A nanobody against profilin-1, one round at a time

What should a binder do with a tyrosine that is the very last residue of its target's chain? Here that tyrosine lies beside two tryptophans from a helix near the start of the chain, forming a largely greasy, aromatic patch with exposed backbone around it. The target is profilin-1 from the smelt genus Osmerus; profilins are small proteins best known for binding actin. The binder is a nanobody, a single antibody domain that reaches its target mostly through three loops, CDR1 to CDR3. No laboratory measurements are used: structures and binding outcomes alike are computed predictions.

Target, profilin-1: MSGWDGWLSNLMGDENNGLQEGAIVGHTPGQESVWVASPVGTLGKITVAEIKMLVGKDRSPLFSGALTVGGVKCTTLRDALLSEDVKTLDLKTKVYDGQPDTFGISIAKTPMALIICKGQKDTHGGVLNKRVSELAEKLQKAGY
Starting nanobody: EVQLVESGGGLVQAGGSLRLSCVASGIDLSNHLTAWYRQPPGNERDWVATILGGIPAYADSVKGRFTVSRDNAKNTLYLQMNSLEPEDTATYYCWDFKEDIWGQGTLVTVSS

Residues are numbered sequentially along each chain, not by an antibody scheme. The closing tyrosine is therefore target Tyr144, and its aromatic neighbours are target Trp4 and Trp7. In the starting model, binder Leu33, Thr50, Leu52, Ile55 and Ala57 line this patch, while framework Trp47 rests on target Gly143. Each round changes the baseline, meaning the best design so far.

1. Round 1 tries p.Ile51Tyr + p.Ile55Tyr, both in CDR2. Ile55 nestles against target Trp4, Trp35 and Tyr144, and its backbone hydrogen-bonds to Tyr144; Ile51 only grazes Tyr144. Does an aromatic patch welcome two more aromatic rings?
Prediction: the double edit is expected to be a much weaker binder, and the baseline stays. The model finds no reliable placement, so there are no new contacts to read. Tyrosine is larger than isoleucine, and the extra bulk is a likely problem.

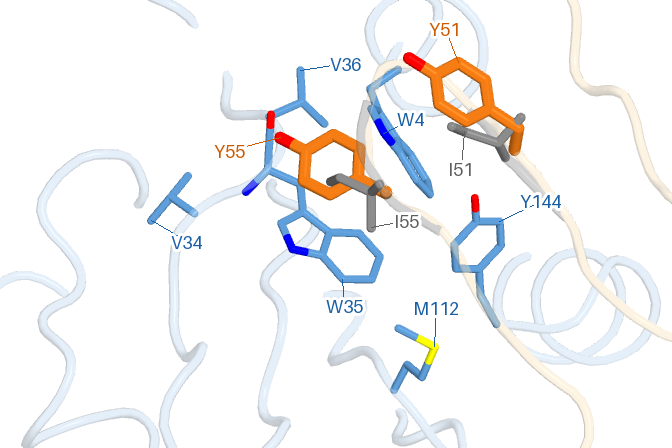
Modelled p.Ile51Tyr + p.Ile55Tyr laid onto the earlier pose, with old side chains gray, new ones orange and target residues, including Trp4, Trp35 and Tyr144, blue. The close-ups each come from a single predicted structure, whose polar contacts are dashed; a bond that most other predictions lack is treated as absent in the text.

2. Round 2 pairs p.Gly53Gln with p.Ile55Met in CDR2. Gly53 has no side chain and makes only slight contact with target Ser2 and Trp4; Ile55 still fills the space by Trp4, Trp35 and Tyr144. Can a longer polar chain and a flexible greasy one do these jobs?
Prediction: a large loss, and neither edit is kept. Again no dependable pose emerges. Methionine is as greasy as isoleucine but unbranched, so greasiness alone is probably not enough, though the glutamine may share the blame.

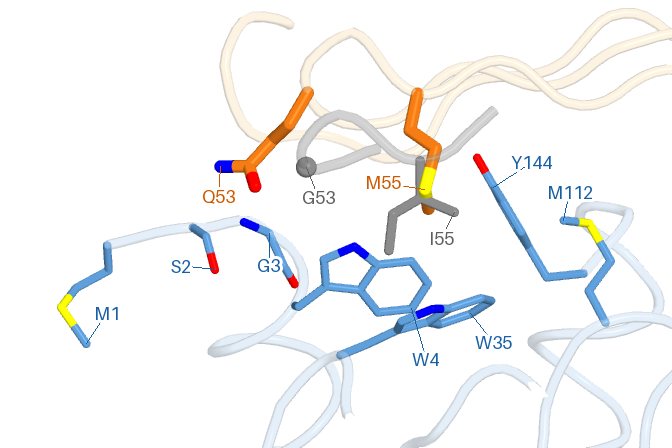
Modelled p.Gly53Gln + p.Ile55Met near target Ser2, Trp4, Trp35 and Tyr144.

3. Round 3 combines p.Asn31Trp in CDR1 with p.Leu52Met in CDR2. Asn31 brushes the target's first three residues. Leu52 does more: it covers Gly3, Trp4, Trp7 and Tyr144, and its backbone hydrogen-bonds to Trp4 and Tyr144. What happens when the edge gains a large ring and the centre a straighter chain?
Prediction: the pair is predicted to be highly damaging, so the baseline is unchanged. With no trustworthy interface to inspect, the cause stays open; tryptophan's size beside the start of the target chain is one plausible culprit.

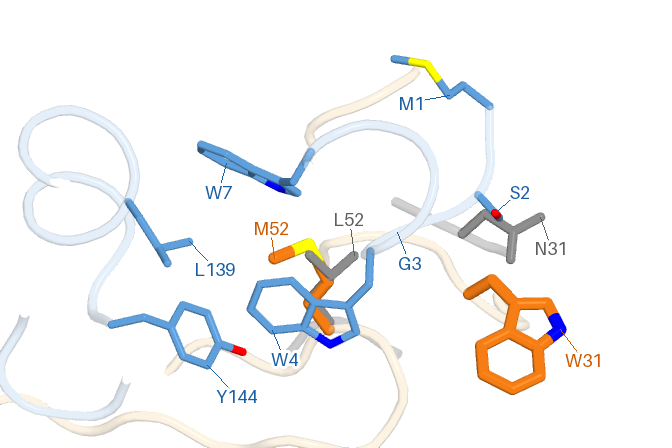
Modelled p.Asn31Trp + p.Leu52Met near target Gly3, Trp4, Trp7 and Tyr144.

4. Round 4 returns to position 31 with p.Asn31Gly and adds p.Phe97Tyr in CDR3. Asn31 is in light contact with target Met1, Ser2 and Gly3, and Phe97 scarcely meets Trp7. Is it useful to strip one side chain away and give another a hydroxyl group?
Prediction: this version comes out far ahead, and both edits enter the baseline. Gly31 keeps only a faint contact with Gly3, while Tyr97 now lies against Trp7. That added aromatic contact may account for part of the gain, but the edits are not tested separately.

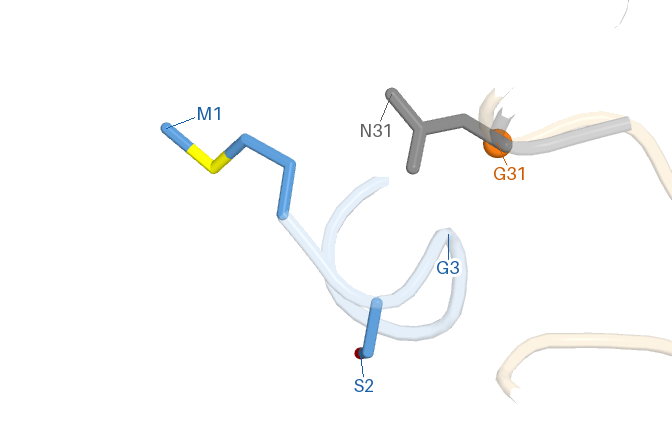
Modelled p.Asn31Gly near target Met1, Ser2 and Gly3.

5. Round 5 makes p.Thr50Val + p.Ile55Phe in CDR2. Thr50 touches Tyr144, and its side chain hydrogen-bonds to the backbone of target Ala142. Ile55 holds its place among Trp4, Trp35 and Tyr144. Can the site trade a hydroxyl for a methyl, and a branched chain for a ring?
Prediction: predicted binding is greatly reduced, and the baseline stands. No pose is firm enough to interpret. Valine is close to threonine in size but cannot make that side-chain hydrogen bond, which may contribute; phenylalanine's part cannot be separated.

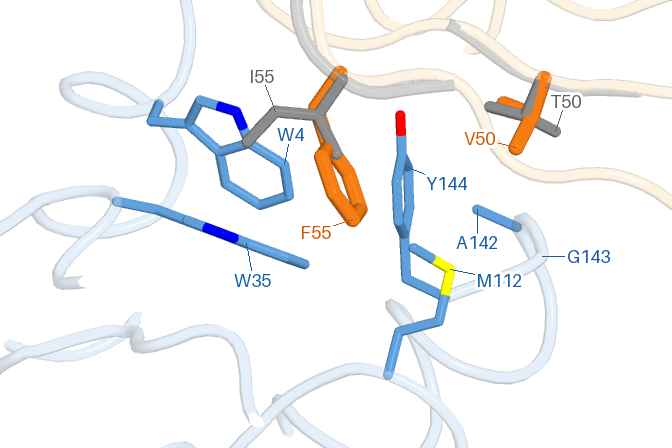
Modelled p.Thr50Val + p.Ile55Phe laid onto the earlier pose, near target Trp4, Trp35, Ala142 and Tyr144.

6. Round 6 tests p.Asp28Ser in CDR1 with p.Gly53Asp in CDR2. Asp28 has no lasting contact with the target. Gly53 now shares a backbone-to-backbone hydrogen bond with target Ser2. Does a short acidic side chain have anything to offer there?
Prediction: predicted binding is essentially unchanged, so the edits are not carried forward. Asp53 gains contact with Ser2 and Trp4, and its side chain hydrogen-bonds to the backbone of Gly3. Elsewhere Leu33 picks up Tyr144 while Leu52 loses Trp7, so gains and losses may roughly cancel.

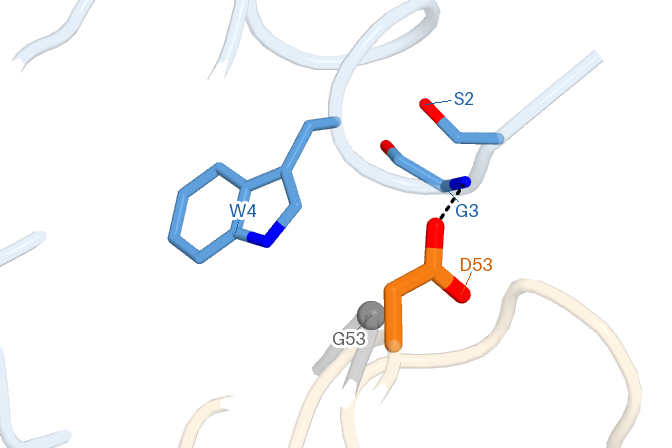
Modelled p.Gly53Asp near target Ser2, Gly3 and Trp4.

7. Round 7 puts the opposite charge at the same place, p.Gly53Arg, along with p.Asp100Gln in CDR3. Gly53 offers its backbone to Ser2; Asp100 has no steady partner on the target. Would a long, positively charged arm find a hold?
Prediction: the design is expected to be a far weaker binder, and the baseline remains as it was. Its contacts cannot be read with confidence. Arginine is much larger than glycine, so crowding is a reasonable guess, with the effect of Gln100 unknown.

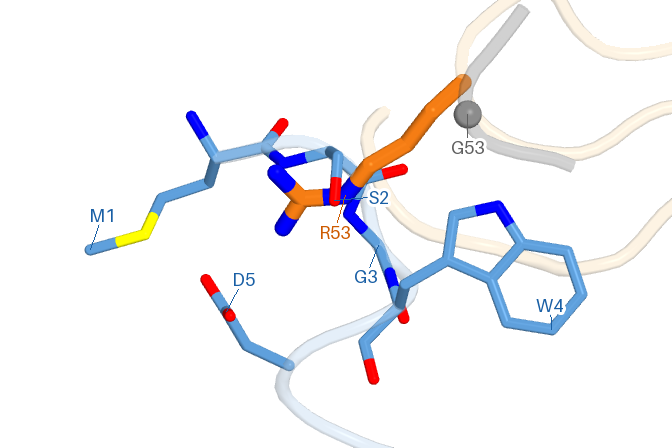
Modelled p.Gly53Arg laid onto the earlier pose, near target Ser2, Gly3, Trp4 and Asp5.

8. Round 8 joins p.Leu33Phe in CDR1 to p.Gly53Met in CDR2. Leu33 sits against target Trp7 and Ala142, and Gly53 keeps its backbone bond to Ser2. Is there room for more greasy surface at both places?
Prediction: it falls far behind, and neither edit is adopted. The modelled complex offers no secure contacts. Both replacements are bulkier than the originals, so lack of space is the simplest inference, although the round cannot say at which position.

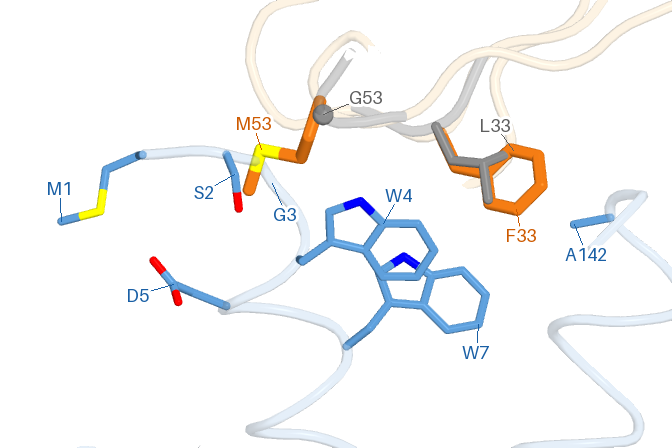
Modelled p.Leu33Phe + p.Gly53Met laid onto the earlier pose, near target Ser2, Trp4, Trp7 and Ala142.

9. Round 9 turns to p.Ile55Thr + p.Tyr97His. Ile55, in CDR2, is set among Trp4, Trp35 and Tyr144; Tyr97, in CDR3, leans on Trp7. Can smaller, more polar side chains hold these two aromatic contacts?
Prediction: a severe loss, leaving the baseline in place. No settled arrangement comes out of the model. Threonine is more polar than isoleucine and probably suits a greasy pocket less well, but the histidine changes at the same time.

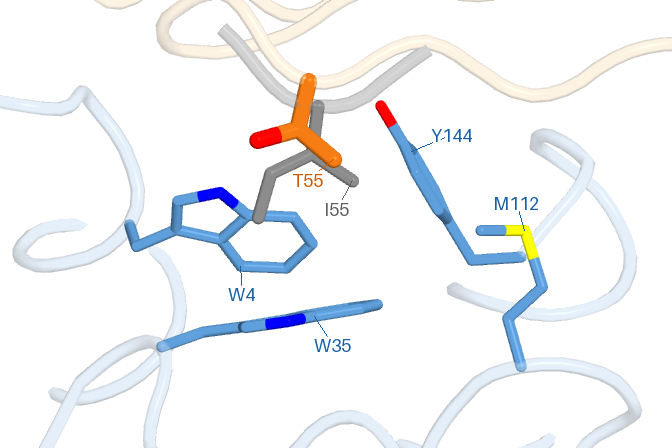
Modelled p.Ile55Thr laid onto the earlier pose, near target Trp4, Trp35, Met112 and Tyr144.

10. Round 10 brings back p.Asp28Ser, now with p.Lys98Asn in CDR3. Neither Asp28 nor Lys98 has a steady contact with the target. Can edits outside the direct interface matter?
Prediction: the pair is predicted to be advantageous, and both edits join the baseline. Ser28 and Asn98 still touch nothing consistently, though Leu33 now also meets Tyr144. The listed contacts do not explain how the edits bring this about, or which one matters.

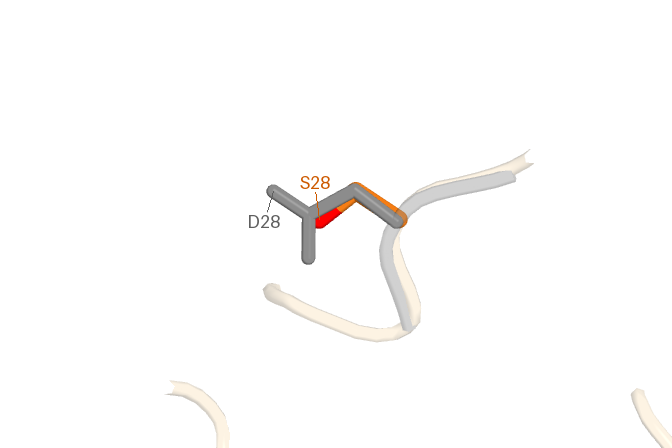
Modelled p.Asp28Ser, with no target residue close enough to be drawn.

11. Round 11 offers p.Gly53Asp a new partner, p.Leu29Ile in CDR1. Leu29 has no steady target contact, while Gly53 again relies on its backbone bond to Ser2. Does the aspartate fare differently on this baseline?
Prediction: the pair is tolerated, with no clear change, and the baseline is kept. Asp53 once more contacts Ser2 and Trp4 and hydrogen-bonds through its side chain to Gly3's backbone. The new bond may simply make up for the lost one.

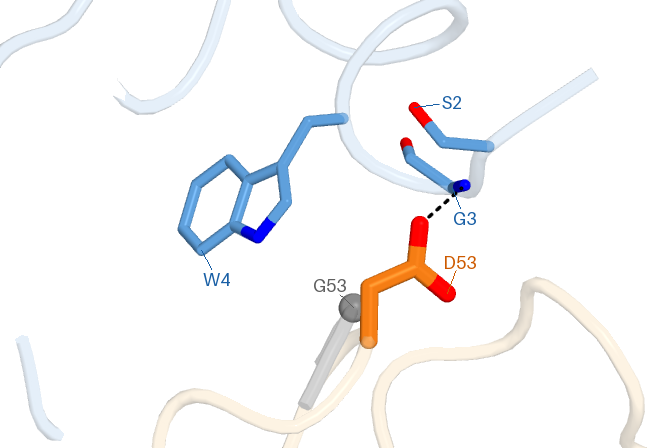
Modelled p.Gly53Asp near target Ser2, Gly3 and Trp4.

12. Round 12 places two rings at the centre, p.Leu33Phe + p.Leu52Phe. Leu33 now meets Trp7, Ala142 and Tyr144; Leu52 spans Gly3, Trp4, Trp7 and Tyr144, with backbone bonds to Trp4 and Tyr144. Would ring against ring be an improvement?
Prediction: predicted binding is sharply reduced, so both leucines stay. The interface can no longer be placed reliably. Phenylalanine is larger than leucine, and two such swaps probably overfill a tight space.

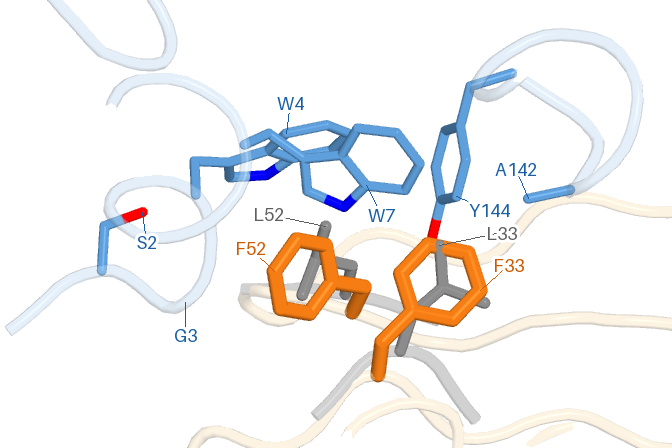
Modelled p.Leu33Phe + p.Leu52Phe near target Trp4, Trp7, Ala142 and Tyr144.

13. Round 13 edits CDR2 with p.Gly53Leu + p.Ala57His. Gly53 makes its backbone bond to Ser2, and little Ala57 touches target Met112 and Tyr144. Can both positions carry something larger?
Prediction: the result is expected to be a much weaker binder, and the baseline holds. No new contact can be trusted. Both edits add considerable bulk, which may be the trouble, but the two effects cannot be told apart.

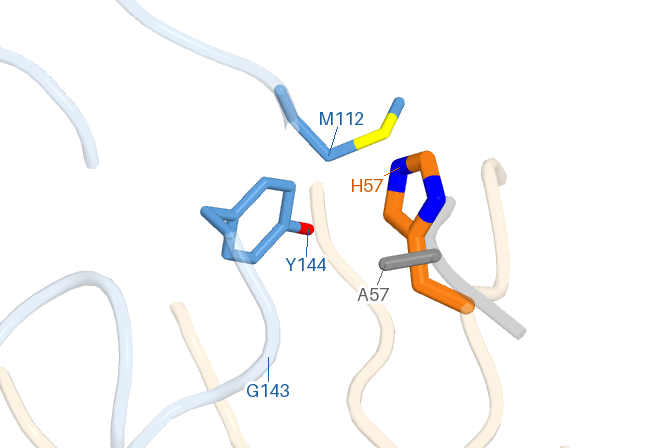
Modelled p.Ala57His near target Met112, Gly143 and Tyr144.

14. Round 14 sets two acids side by side, p.Gly53Asp + p.Gly54Asp. Gly53 has its backbone bond to Ser2; Gly54 makes no steady contact. What does a second negative charge add to the first?
Prediction: a clear gain, and both edits are carried forward. Asp53 contacts Ser2 and Trp4, and its side chain now hydrogen-bonds to the backbone of both Gly3 and Trp4. Asp54 still has no steady contact, so its own contribution is unexplained.

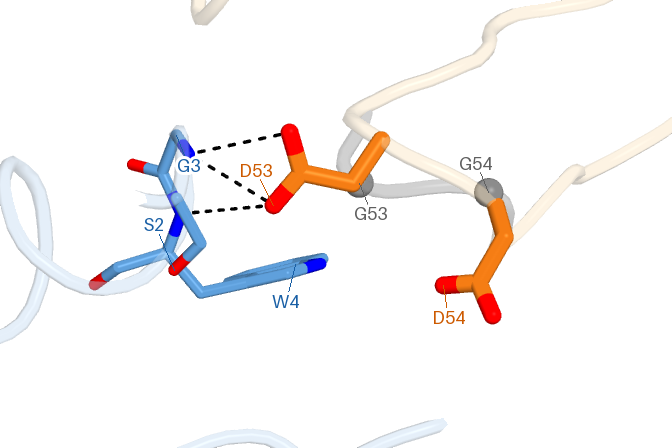
Modelled p.Gly53Asp + p.Gly54Asp near target Ser2, Gly3 and Trp4.

15. Round 15 makes p.Thr50Leu + p.Ile55Val. Thr50 hydrogen-bonds through its side chain to Ala142's backbone and touches Tyr144; Ile55 fits between Trp4, Trp35 and Tyr144. Is a small trim at one position and a greasier chain at the other acceptable?
Prediction: the pair is predicted to be very damaging, and the baseline is retained. No convincing pose is left to examine. Leucine cannot make threonine's side-chain hydrogen bond, a likely cost, while valine's share remains uncertain.

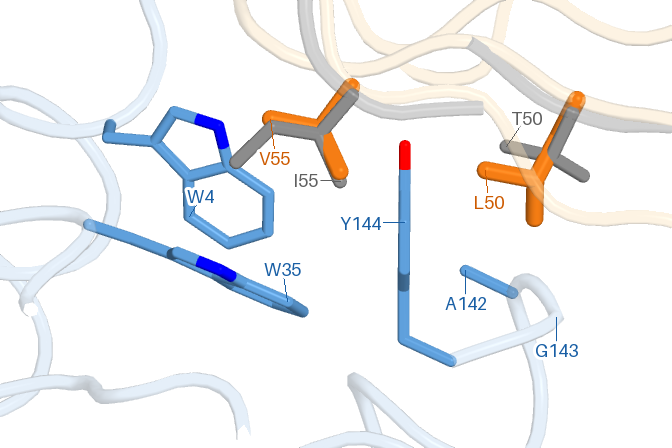
Modelled p.Thr50Leu + p.Ile55Val laid onto the earlier pose, near target Trp4, Trp35, Ala142 and Tyr144.

The best design overall is the one from round 14. It differs from the start by p.Asp28Ser + p.Asn31Gly + p.Gly53Asp + p.Gly54Asp + p.Phe97Tyr + p.Lys98Asn, and is expected to be a much stronger binder than the starting nanobody.

Final nanobody: EVQLVESGGGLVQAGGSLRLSCVASGISLSGHLTAWYRQPPGNERDWVATILDDIPAYADSVKGRFTVSRDNAKNTLYLQMNSLEPEDTATYYCWDYNEDIWGQGTLVTVSS

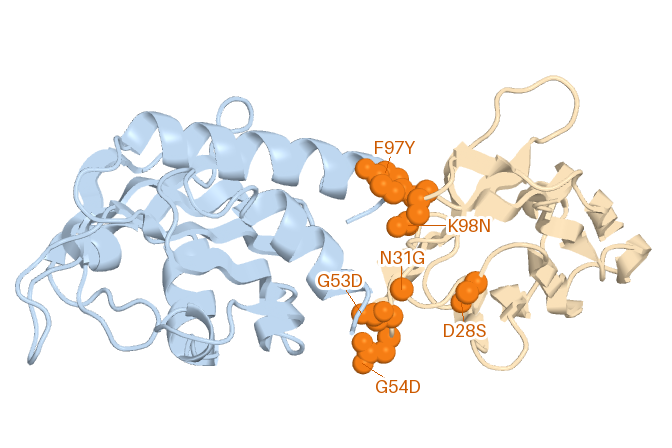
The whole modelled final complex, with the target pale blue, the nanobody pale orange and the side chains that differ from the start as orange spheres.

What, then, does this target want from a binder? The predictions favor compact, greasy side chains over the aromatic patch. Ile55 belongs between Trp4, Trp35 and Tyr144: tyrosine, methionine, phenylalanine, threonine and valine all come with large predicted losses, though always beside another edit. Leu52 and Leu33 also look best kept, since methionine or phenylalanine at 52 and phenylalanine at 33 fare badly, again only in pairs.

Position 50 seems to want a small side chain that can hydrogen-bond to Ala142's backbone, as threonine does; valine and leucine cannot, but both are tried only alongside changes at Ile55. At 97, tyrosine against Trp7 looks favorable, while histidine is seen only in a losing pair. Small Ala57 is the safer choice near Met112 and Tyr144, on the evidence of one paired edit.

Near the start of the target chain, the advice is to stay short. Aspartate at 53 can reach the backbone of Gly3 and Trp4, and is neutral or better in every pairing, whereas glutamine, arginine, methionine and leucine all accompany heavy losses. Glycine at 31 sits in a winning pair and tryptophan in a losing one. Finally, edits at 28, 54 and 98 belong to improved designs without touching the target steadily, so their value is a prediction still in need of a reason.